Client: The target is a HicB family protein from Bacteroidota: MGHLHYKGYIGSVEYSEEDNSLYGETLGMKRNAITYEGTSISELEADFQEGVDCYLEYCETSGIEPEKAFGDSLSVVIPADIHRKVVLLAERKGVSVDVFVRESLAKRVTAEL

The starting design is a nanobody, numbered sequentially along the chain: QVQLQESGGGLVMTGGSLRLSCAVSGRSVSNLNVAWFRQAPGKEREFVSGMEVFGGGTYSADSVKDRFTISRDKTKNTVYLQMNSLKPEDTAVYYCAAVKRRSSIDIKGEEEFDYWGQGTQVTVSS

The predicted pose of the binder on its target:
């Protein structure tokens, strides 16, 4: 199944055999979740967009900054030998580990998408 | 077509506990603002406890604060009201109410809610 996109939010698409309906939830959000449902793809997409709009308006009227999908940080666990090599390569290149990793991921993402 | 069906009411002694259930059909409970209201004989219907879609906030009337807890179970698509330390003044018909998520709601306002259950009687004896 594909994903829904609206105003910078990405939503899953799932099927419930028990309810014979479609449903989903926003991805990449940690403090909040927007859920939606429908009996067709068109209804699901409409409910997703309505959910996002309601969330954003709720944030505006409440004086809360909306949580962005997929924040700027990512935590991963990597093997120690890879960690060491990343540190050494960043130092050889004259950049911080953060910069080295960011540039490396950007290149890989661009190459694959 | 959201439908609500309450259950779990009954007779209980002062100081006892009871858990009310509100089975929801037609829409996921995760997409509904939900609340419990109650009406004692000869009184206006009053807000008991509510749970908003956004912000995760729960609200309770001062008279039941720290004694009643609202919750929901997505798997069973059910809203609950856990009532502890019950008093005779808690005797009432309890109603489950719901309305679709929206940007702003006065969760305590009964006029906000589109869907209502038929009610379940709770009687607290001395």
């Amino acid at each position: 199944m594909g994903h829904l996109h609206y105003k910078g939010y990405i939503g899953s698409v799932e099927y419930s055999e028990e309810d014979n309906s479609l449903y989903g939830e926003t991805l990449g959000m940690k403090r909040n979740a927007i859920t939606y449902e429908g009996t067709s793809i068109s209804e699901l997409e409409a409910d997703f967009q309505e959910g996002v709009d309601c969330y954003l308006e709720y944030c505006e009227t409440s004086g809360i900054e909306p949580e962005k999908a997929f924040g700027d940080s990512l935590s991963v666990v990597i093997p120690a030998d890879i960690h060491r090599k990343v540190v050494l390569l960043a130092e050889r290149k004259g950049v911080s580990v953060d910069v080295f990793v960011r540039e490396s991921l950007a290149k890989r993402v661009t190459a694959e998408l | 077509q959201v439908q609500l069906q309450e259950s779990g009411g009954g007779l209980v002694m002062t100081g006892g506990s009871l858990r009310l259930s509100c089975a929801v059909s037609g829409r996921s409970v995760s997409n509904l603002n939900v609340a419990w209201f109650r009406q004692a004989p000869g009184k206006e219907r009053e807000f008991v406890s509510g749970m908003e879609v956004f912000g995760g906030g729960t609200y309770s009337a001062d008279s039941v604060k720290d004694r009643f807890t609202i919750s929901r179970d997505k798997t069973k698509n059910t809203v609950y009201l856990q009532m502890n330390s019950l008093k005779p003044e808690d005797t009432a018909v309890y109603y489950c109410a719901a309305v679709k998520r929206r940007s702003s709601i006065d969760i305590k306002g009964e006029e906000e809610f589109d869907y209502w259950g038929q009610g379940t009687q709770v009687t607290v004896s001395s």

How does it sit?

Consultant: All structures and binding changes here are computed, and none has been confirmed by measurement. The nanobody's CDR1 lies against a target strand carrying Thr35 and Glu37. CDR2 rests against the helix bearing target Cys54, Tyr55 and Tyr58, while CDR3 meets that helix's acidic Asp47, Glu50 and Glu57.

Client: What happens with lysine in place of the binder's Ser28, tyrosine in place of Phe54 and methionine in place of Ser103?

Consultant: Ser28's backbone hydrogen-bonds to target Glu37. Phe54 rests on target Cys54, Tyr55 and Tyr58, and Ser103 touches target Cys54 and hydrogen-bonds to Glu57. This design is a poorer predicted binder than the start. It has no reliable placement, so the cause is unclear.

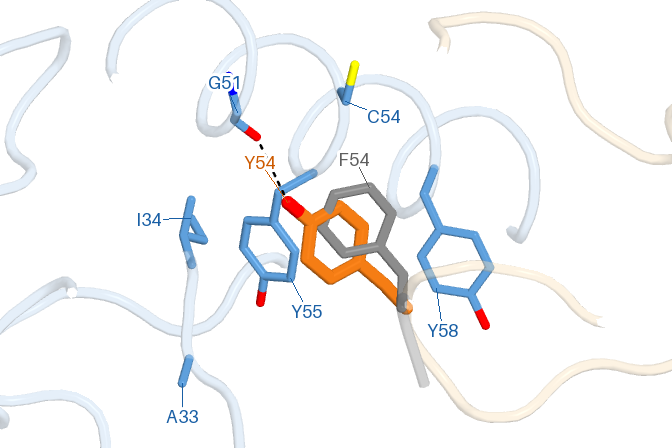
Tyrosine (orange) in place of Phe54 (gray), near target Cys54, Tyr55 and Tyr58 (blue). Each close-up shows one of several predicted models, with close polar atoms joined by dashes; a bond that most other predictions lack is treated as absent in the text.

Client: And valine in place of Phe54, tyrosine in place of Gly55 and glutamine in place of Lys100?

Consultant: Besides Phe54's helix contacts, Gly55 grazes target Tyr58, and Lys100 forms salt bridges with target Asp47 and Glu50. Predicted binding is greatly reduced, with no dependable pose. Losing both an aromatic ring and a positive charge may be costly.

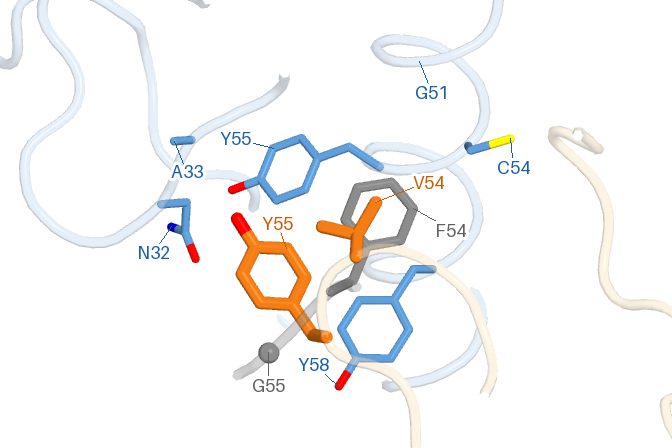
Valine in place of Phe54 and tyrosine in place of Gly55, near target Cys54, Tyr55 and Tyr58.

Client: What about glutamate in place of Arg27 and arginine in place of Gly55?

Consultant: Arg27 lies against target Glu37 and pairs with its charge, while Gly55 skims target Tyr58. This is a much poorer predicted binder, and its position is uncertain. Adding an acid beside an acidic surface could cause repulsion.

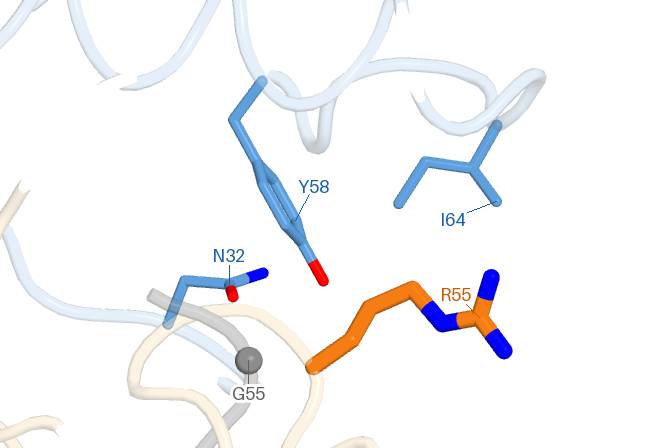
Arginine in place of Gly55, with target Asn32, Tyr58 and Ile64.

Client: Threonine in place of Ser28, arginine in place of Asn31 and glutamate in place of Ser103?

Consultant: Asn31 hydrogen-bonds to target Thr35 and Glu37, and the serines bond to target Glu37 and Glu57 respectively. Predicted binding is sharply reduced, without a trustworthy pose. Arginine may be too long for Asn31's role, and glutamate may repel Glu57.

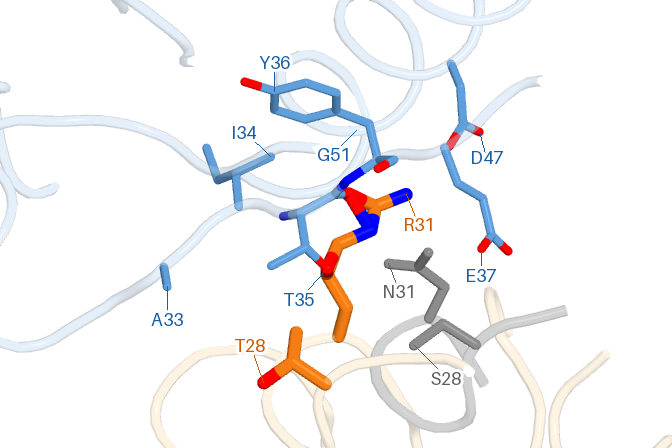
Arginine in place of Asn31 and threonine in place of Ser28, near target Thr35, Glu37 and Asp47.

Client: How about valine in place of Arg27 with tyrosine in place of Phe54?

Consultant: Those residues supply the salt bridge to target Glu37 and the ring against the target helix. The result is a far poorer predicted binder with no settled placement. Both designs with tyrosine here fall behind, though neither isolates it.

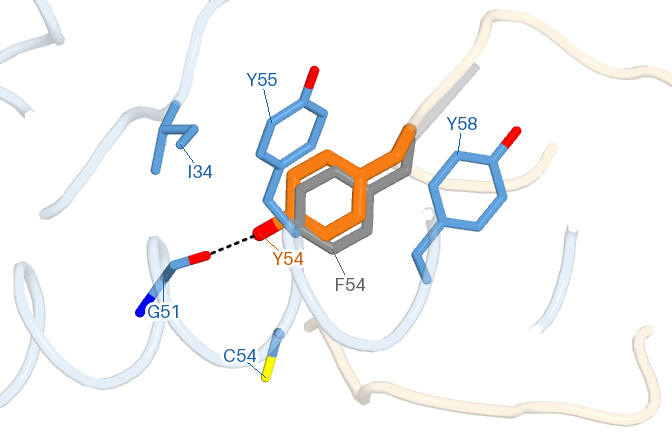
Tyrosine in place of Phe54, with target Ile34, Cys54, Tyr55 and Tyr58.

Client: Take threonine in place of Ser28, leucine in place of Arg101 and threonine in place of Ser103.

Consultant: Alongside the serines' hydrogen bonds, Arg101 forms a salt bridge with target Asp47, bonds to the backbones of target Thr35 and Asp47, and lies over Gly51. Predicted binding is heavily reduced, and no convincing pose emerges. Leucine cannot make those polar links, a plausible cause.

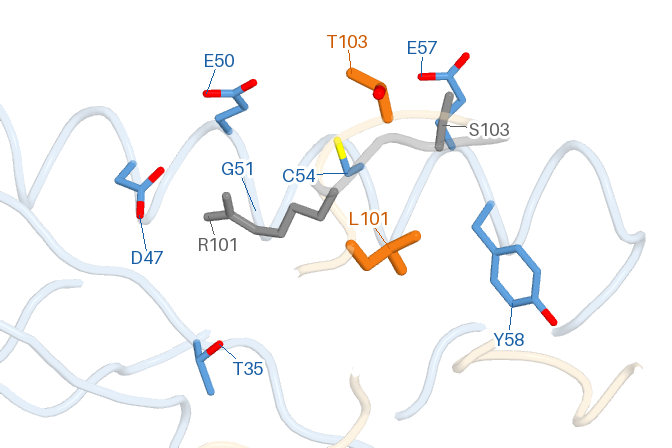
Leucine in place of Arg101 and threonine in place of Ser103, near target Thr35, Asp47 and Glu57.

Client: And aspartate in place of Asn31 with threonine in place of Ser103?

Consultant: Asn31 bonds to the target's strand, and Ser103 to its Glu57. This design is a poorer predicted binder, so the start remains the current lead. Aspartate sits close to target Glu37 and Asp47, probably repelling them. Threonine touches Glu57 without the hydrogen bond, and binder Ser28 loses its bond too.

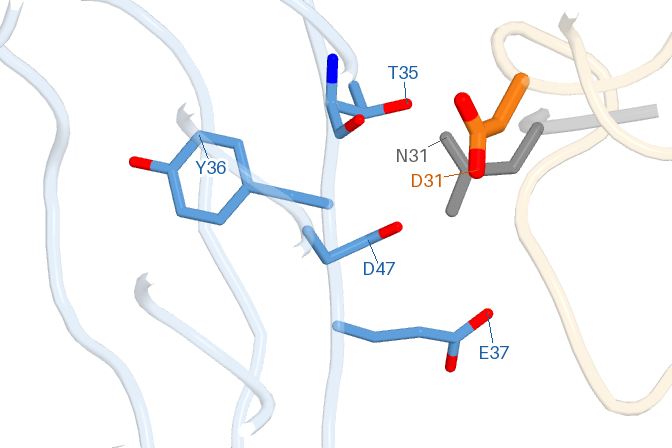
Aspartate in place of Asn31, with target Thr35, Glu37 and Asp47.

Client: What about alanine in place of Ser103, serine in place of Gly109 and serine in place of Glu111?

Consultant: Of these, only Ser103 has steady target contacts, with Cys54 and Glu57. Predicted binding is improved, and all three mutations carry forward into the current lead. Alanine rests on Glu57 without a hydrogen bond, binder Arg27 loses its Glu37 salt bridge, and the new serines make no lasting contact. These contacts don't explain the gain, though removing Glu111's negative charge might suit an acidic target.

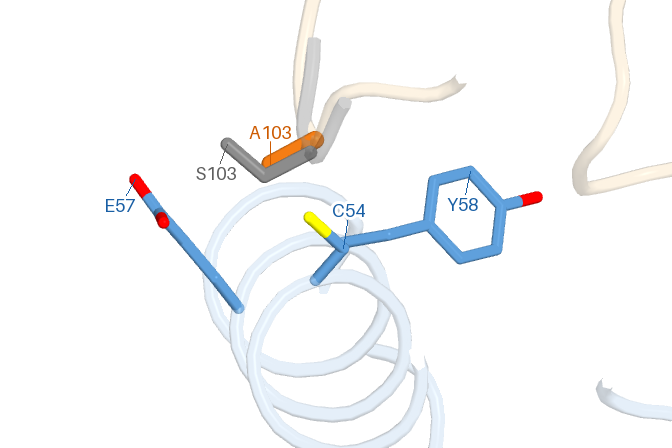
Alanine in place of Ser103, with target Cys54, Glu57 and Tyr58.

Client: From that lead, threonine in place of Ser28 and asparagine in place of Ser104?

Consultant: Ser28 has its backbone bond to target Glu37, while Ser104 has no steady partner. Predicted binding is reduced. Threonine lies against target Thr35 instead, and asparagine only brushes target Glu57 and Thr61. The lost backbone bond may matter, even though binder Arg27 regains its Glu37 bridge.

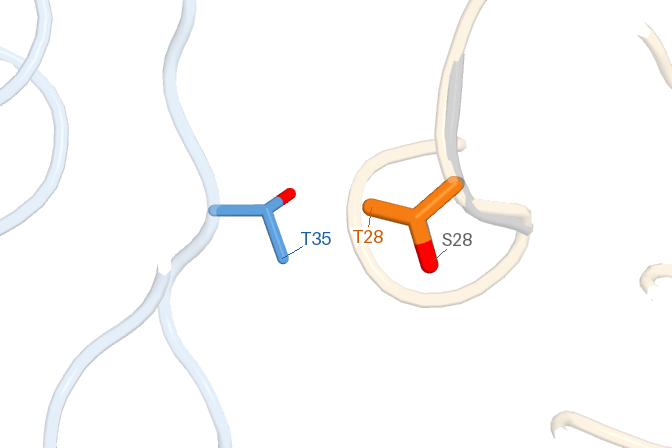
Threonine in place of Ser28 beside target Thr35, with the old binder laid onto the new pose.

Client: Alanine in place of Gly26 and leucine in place of Gly55?

Consultant: These glycines lightly touch target Glu37 and Tyr58 respectively. The design is a poorer predicted binder. Its pose shifts, leaving leucine grazing target Arg31 and Asn32, while binder Arg27 and Ser28 lose their links to the target's acids. One or both loops may need glycine's compactness or flexibility.

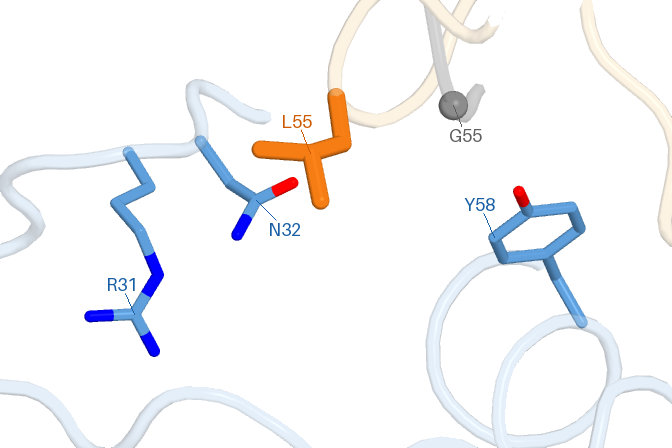
Leucine in place of Gly55, with target Arg31, Asn32 and Tyr58.

Client: How does methionine in place of Phe54 fare with isoleucine in place of Ala103?

Consultant: Phe54 covers target Cys54, Tyr55 and Tyr58, and Ala103 meets target Glu57. Predicted binding is greatly reduced. Methionine reaches the same residues, isoleucine lies against Cys54, and binder Lys100 loses target Glu50. A flexible chain may fit the tyrosines less well than a flat ring, or branched isoleucine may crowd the helix.

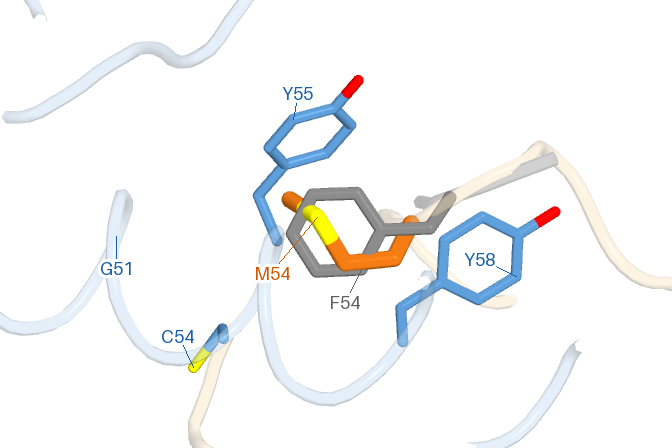
Methionine in place of Phe54, with target Cys54, Tyr55 and Tyr58.

Client: And leucine in place of Glu52 with serine in place of Ala103?

Consultant: Glu52 has no stable target contact, while Ala103 leans on target Glu57. This makes a poorer predicted binder. Serine restores the Glu57 hydrogen bond, but binder Arg27 loses a salt bridge to target Asp47 and Arg101 leaves target Gly51. That hydrogen bond seems to offer little, although leucine, still away from the target, could be responsible.

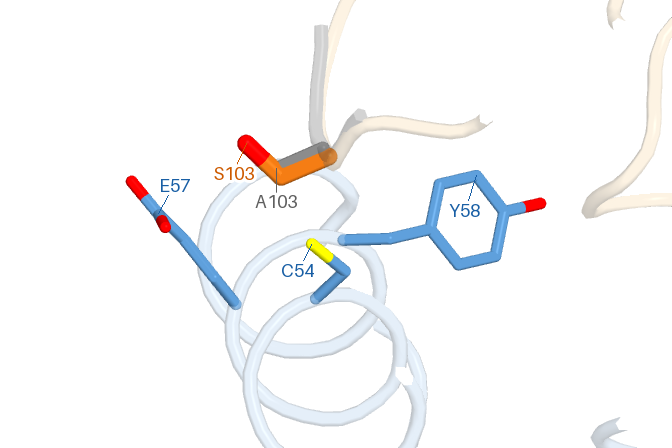
Serine in place of Ala103, with target Cys54, Glu57 and Tyr58.

Client: Isoleucine in place of Ser30, lysine in place of Arg102 and phenylalanine in place of Lys108?

Consultant: In the current lead, Ser30 hydrogen-bonds to target Thr35, Arg102 grazes target Cys54, and Lys108 has no steady contact. Predicted binding is reduced. Isoleucine touches Thr35 but lacks a hydroxyl to bond with it, and the other contacts are unchanged at the mutated sites. The lost bond or Lys108's lost charge could contribute.

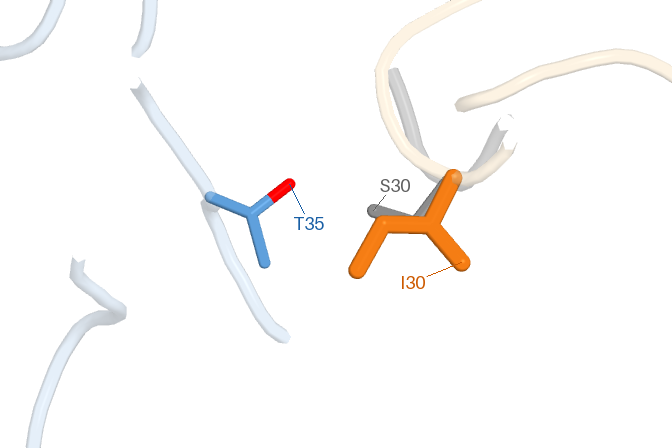
Isoleucine in place of Ser30, beside target Thr35.

Client: What about threonine in place of Asn31 and glutamate in place of Gly55?

Consultant: Asn31 hydrogen-bonds to target Thr35 and Glu37, and Gly55 just reaches target Tyr58. This is a much poorer predicted binder. Threonine touches Thr35 but makes neither bond, and glutamate only skims target Asn32 and Tyr58. Asparagine's amide probably offers a reach and geometry that threonine lacks.

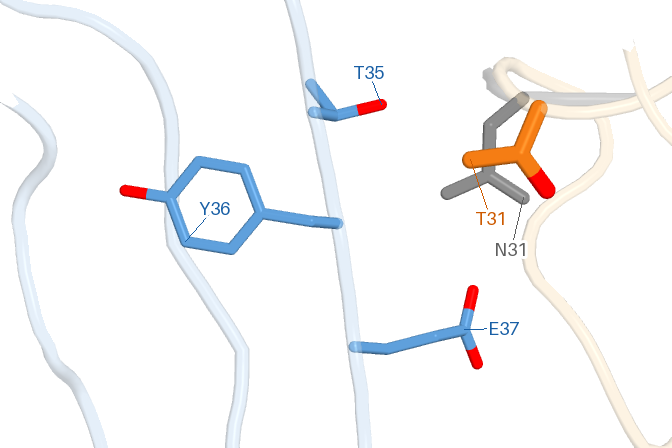
Threonine in place of Asn31, with target Thr35, Tyr36 and Glu37.

Client: Glutamine in place of Arg27 and histidine in place of Arg102?

Consultant: Arg27 lies on target Glu37 and bridges to Asp47, while Arg102 brushes target Cys54. Predicted binding is reduced. Glutamine keeps only the Glu37 contact, histidine still brushes Cys54, and binder Lys100 loses target Glu50. Giving up two positive charges likely weakens attraction to this acidic surface.

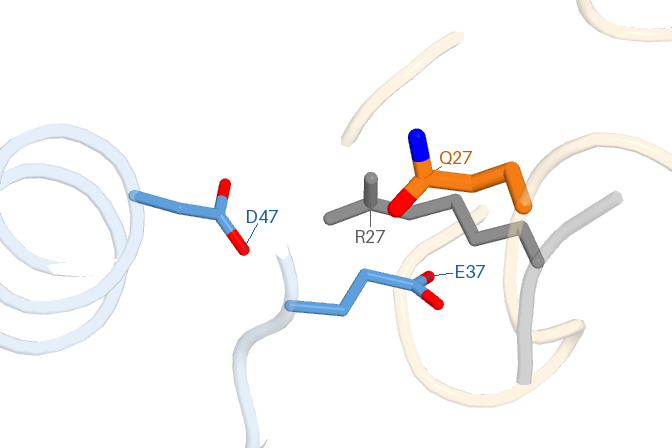
Glutamine in place of Arg27, with target Glu37 and Asp47.

Client: And isoleucine in place of Arg27 with arginine in place of Ser28?

Consultant: Arg27 contacts target Glu37 and Asp47, and Ser28 offers its backbone bond to Glu37. The design is a better predicted binder and becomes the current lead, with both mutations kept. Isoleucine hardly touches Glu37, but the new arginine keeps the backbone bond, lies along target Tyr23 and Glu37, and forms a salt bridge with target Asp19. That wider reach probably outweighs losing Arg27's bridge and Lys100's link to target Glu50.

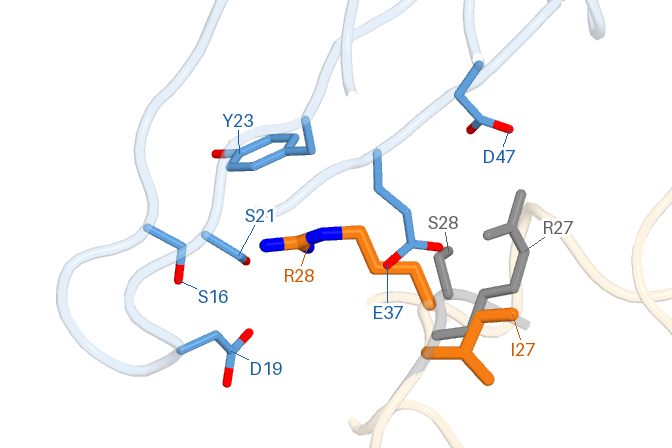
Arginine in place of Ser28 and isoleucine in place of Arg27, near target Asp19, Tyr23 and Glu37.

Client: What about threonine in place of Arg28, threonine in place of Asn31 and aspartate in place of Asn33?

Consultant: Arg28 spans target Asp19, Tyr23 and Glu37, Asn31 bonds to target Thr35 and Glu37, and Asn33 has no steady partner. Predicted binding is reduced. Binder Thr28 bonds to Glu37 but misses Asp19 and Tyr23, Thr31 touches target Thr35 and Tyr36 without hydrogen bonds, and aspartate makes no lasting contact. A new salt bridge from binder Lys74 to target Glu25 apparently cannot compensate.

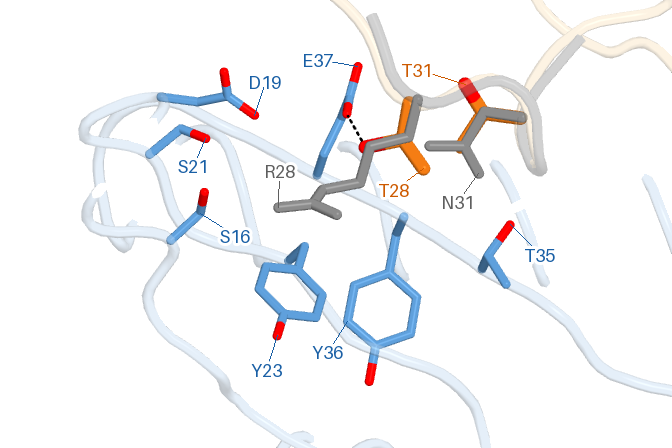
Threonine in place of both Arg28 and Asn31, near target Asp19, Tyr23, Thr35 and Glu37.

Client: Which design is best overall?

Consultant: The one carrying Ile27, Arg28, Ala103, Ser109 and Ser111. It is a far better predicted binder than the start, with moderate confidence in its interface.

Its sequence is: QVQLQESGGGLVMTGGSLRLSCAVSGIRVSNLNVAWFRQAPGKEREFVSGMEVFGGGTYSADSVKDRFTISRDKTKNTVYLQMNSLKPEDTAVYYCAAVKRRASIDIKSESEFDYWGQGTQVTVSS

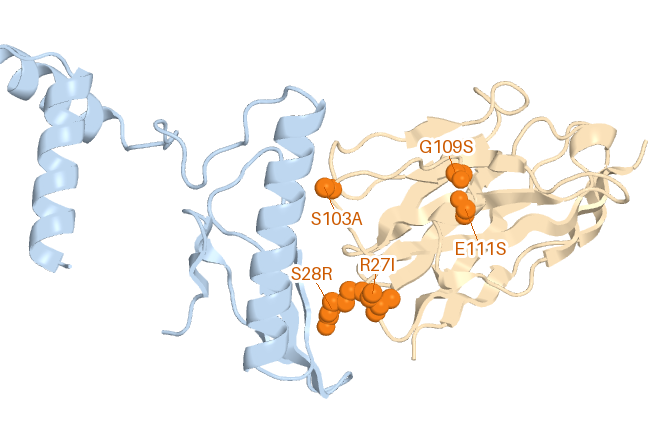
The final complex, target pale blue and binder pale orange, with side chains that differ from the start as orange spheres.

Client: So what does this target want from a binder?

Consultant: The predictions favor positive charges placed to reach its acids: binder Arg28 toward target Asp19 and across Tyr23, and binder Lys100 and Arg101 at target Asp47. They favor asparagine at binder position 31 for hydrogen bonds to target Thr35 and Glu37, phenylalanine at binder position 54 against target Cys54, Tyr55 and Tyr58, and small alanine at binder position 103 against the same helix. They disfavor new acids near the target's acidic patch, larger residues in place of binder Gly55, and bulk at position 103. Because every design combines mutations, each preference remains an inference.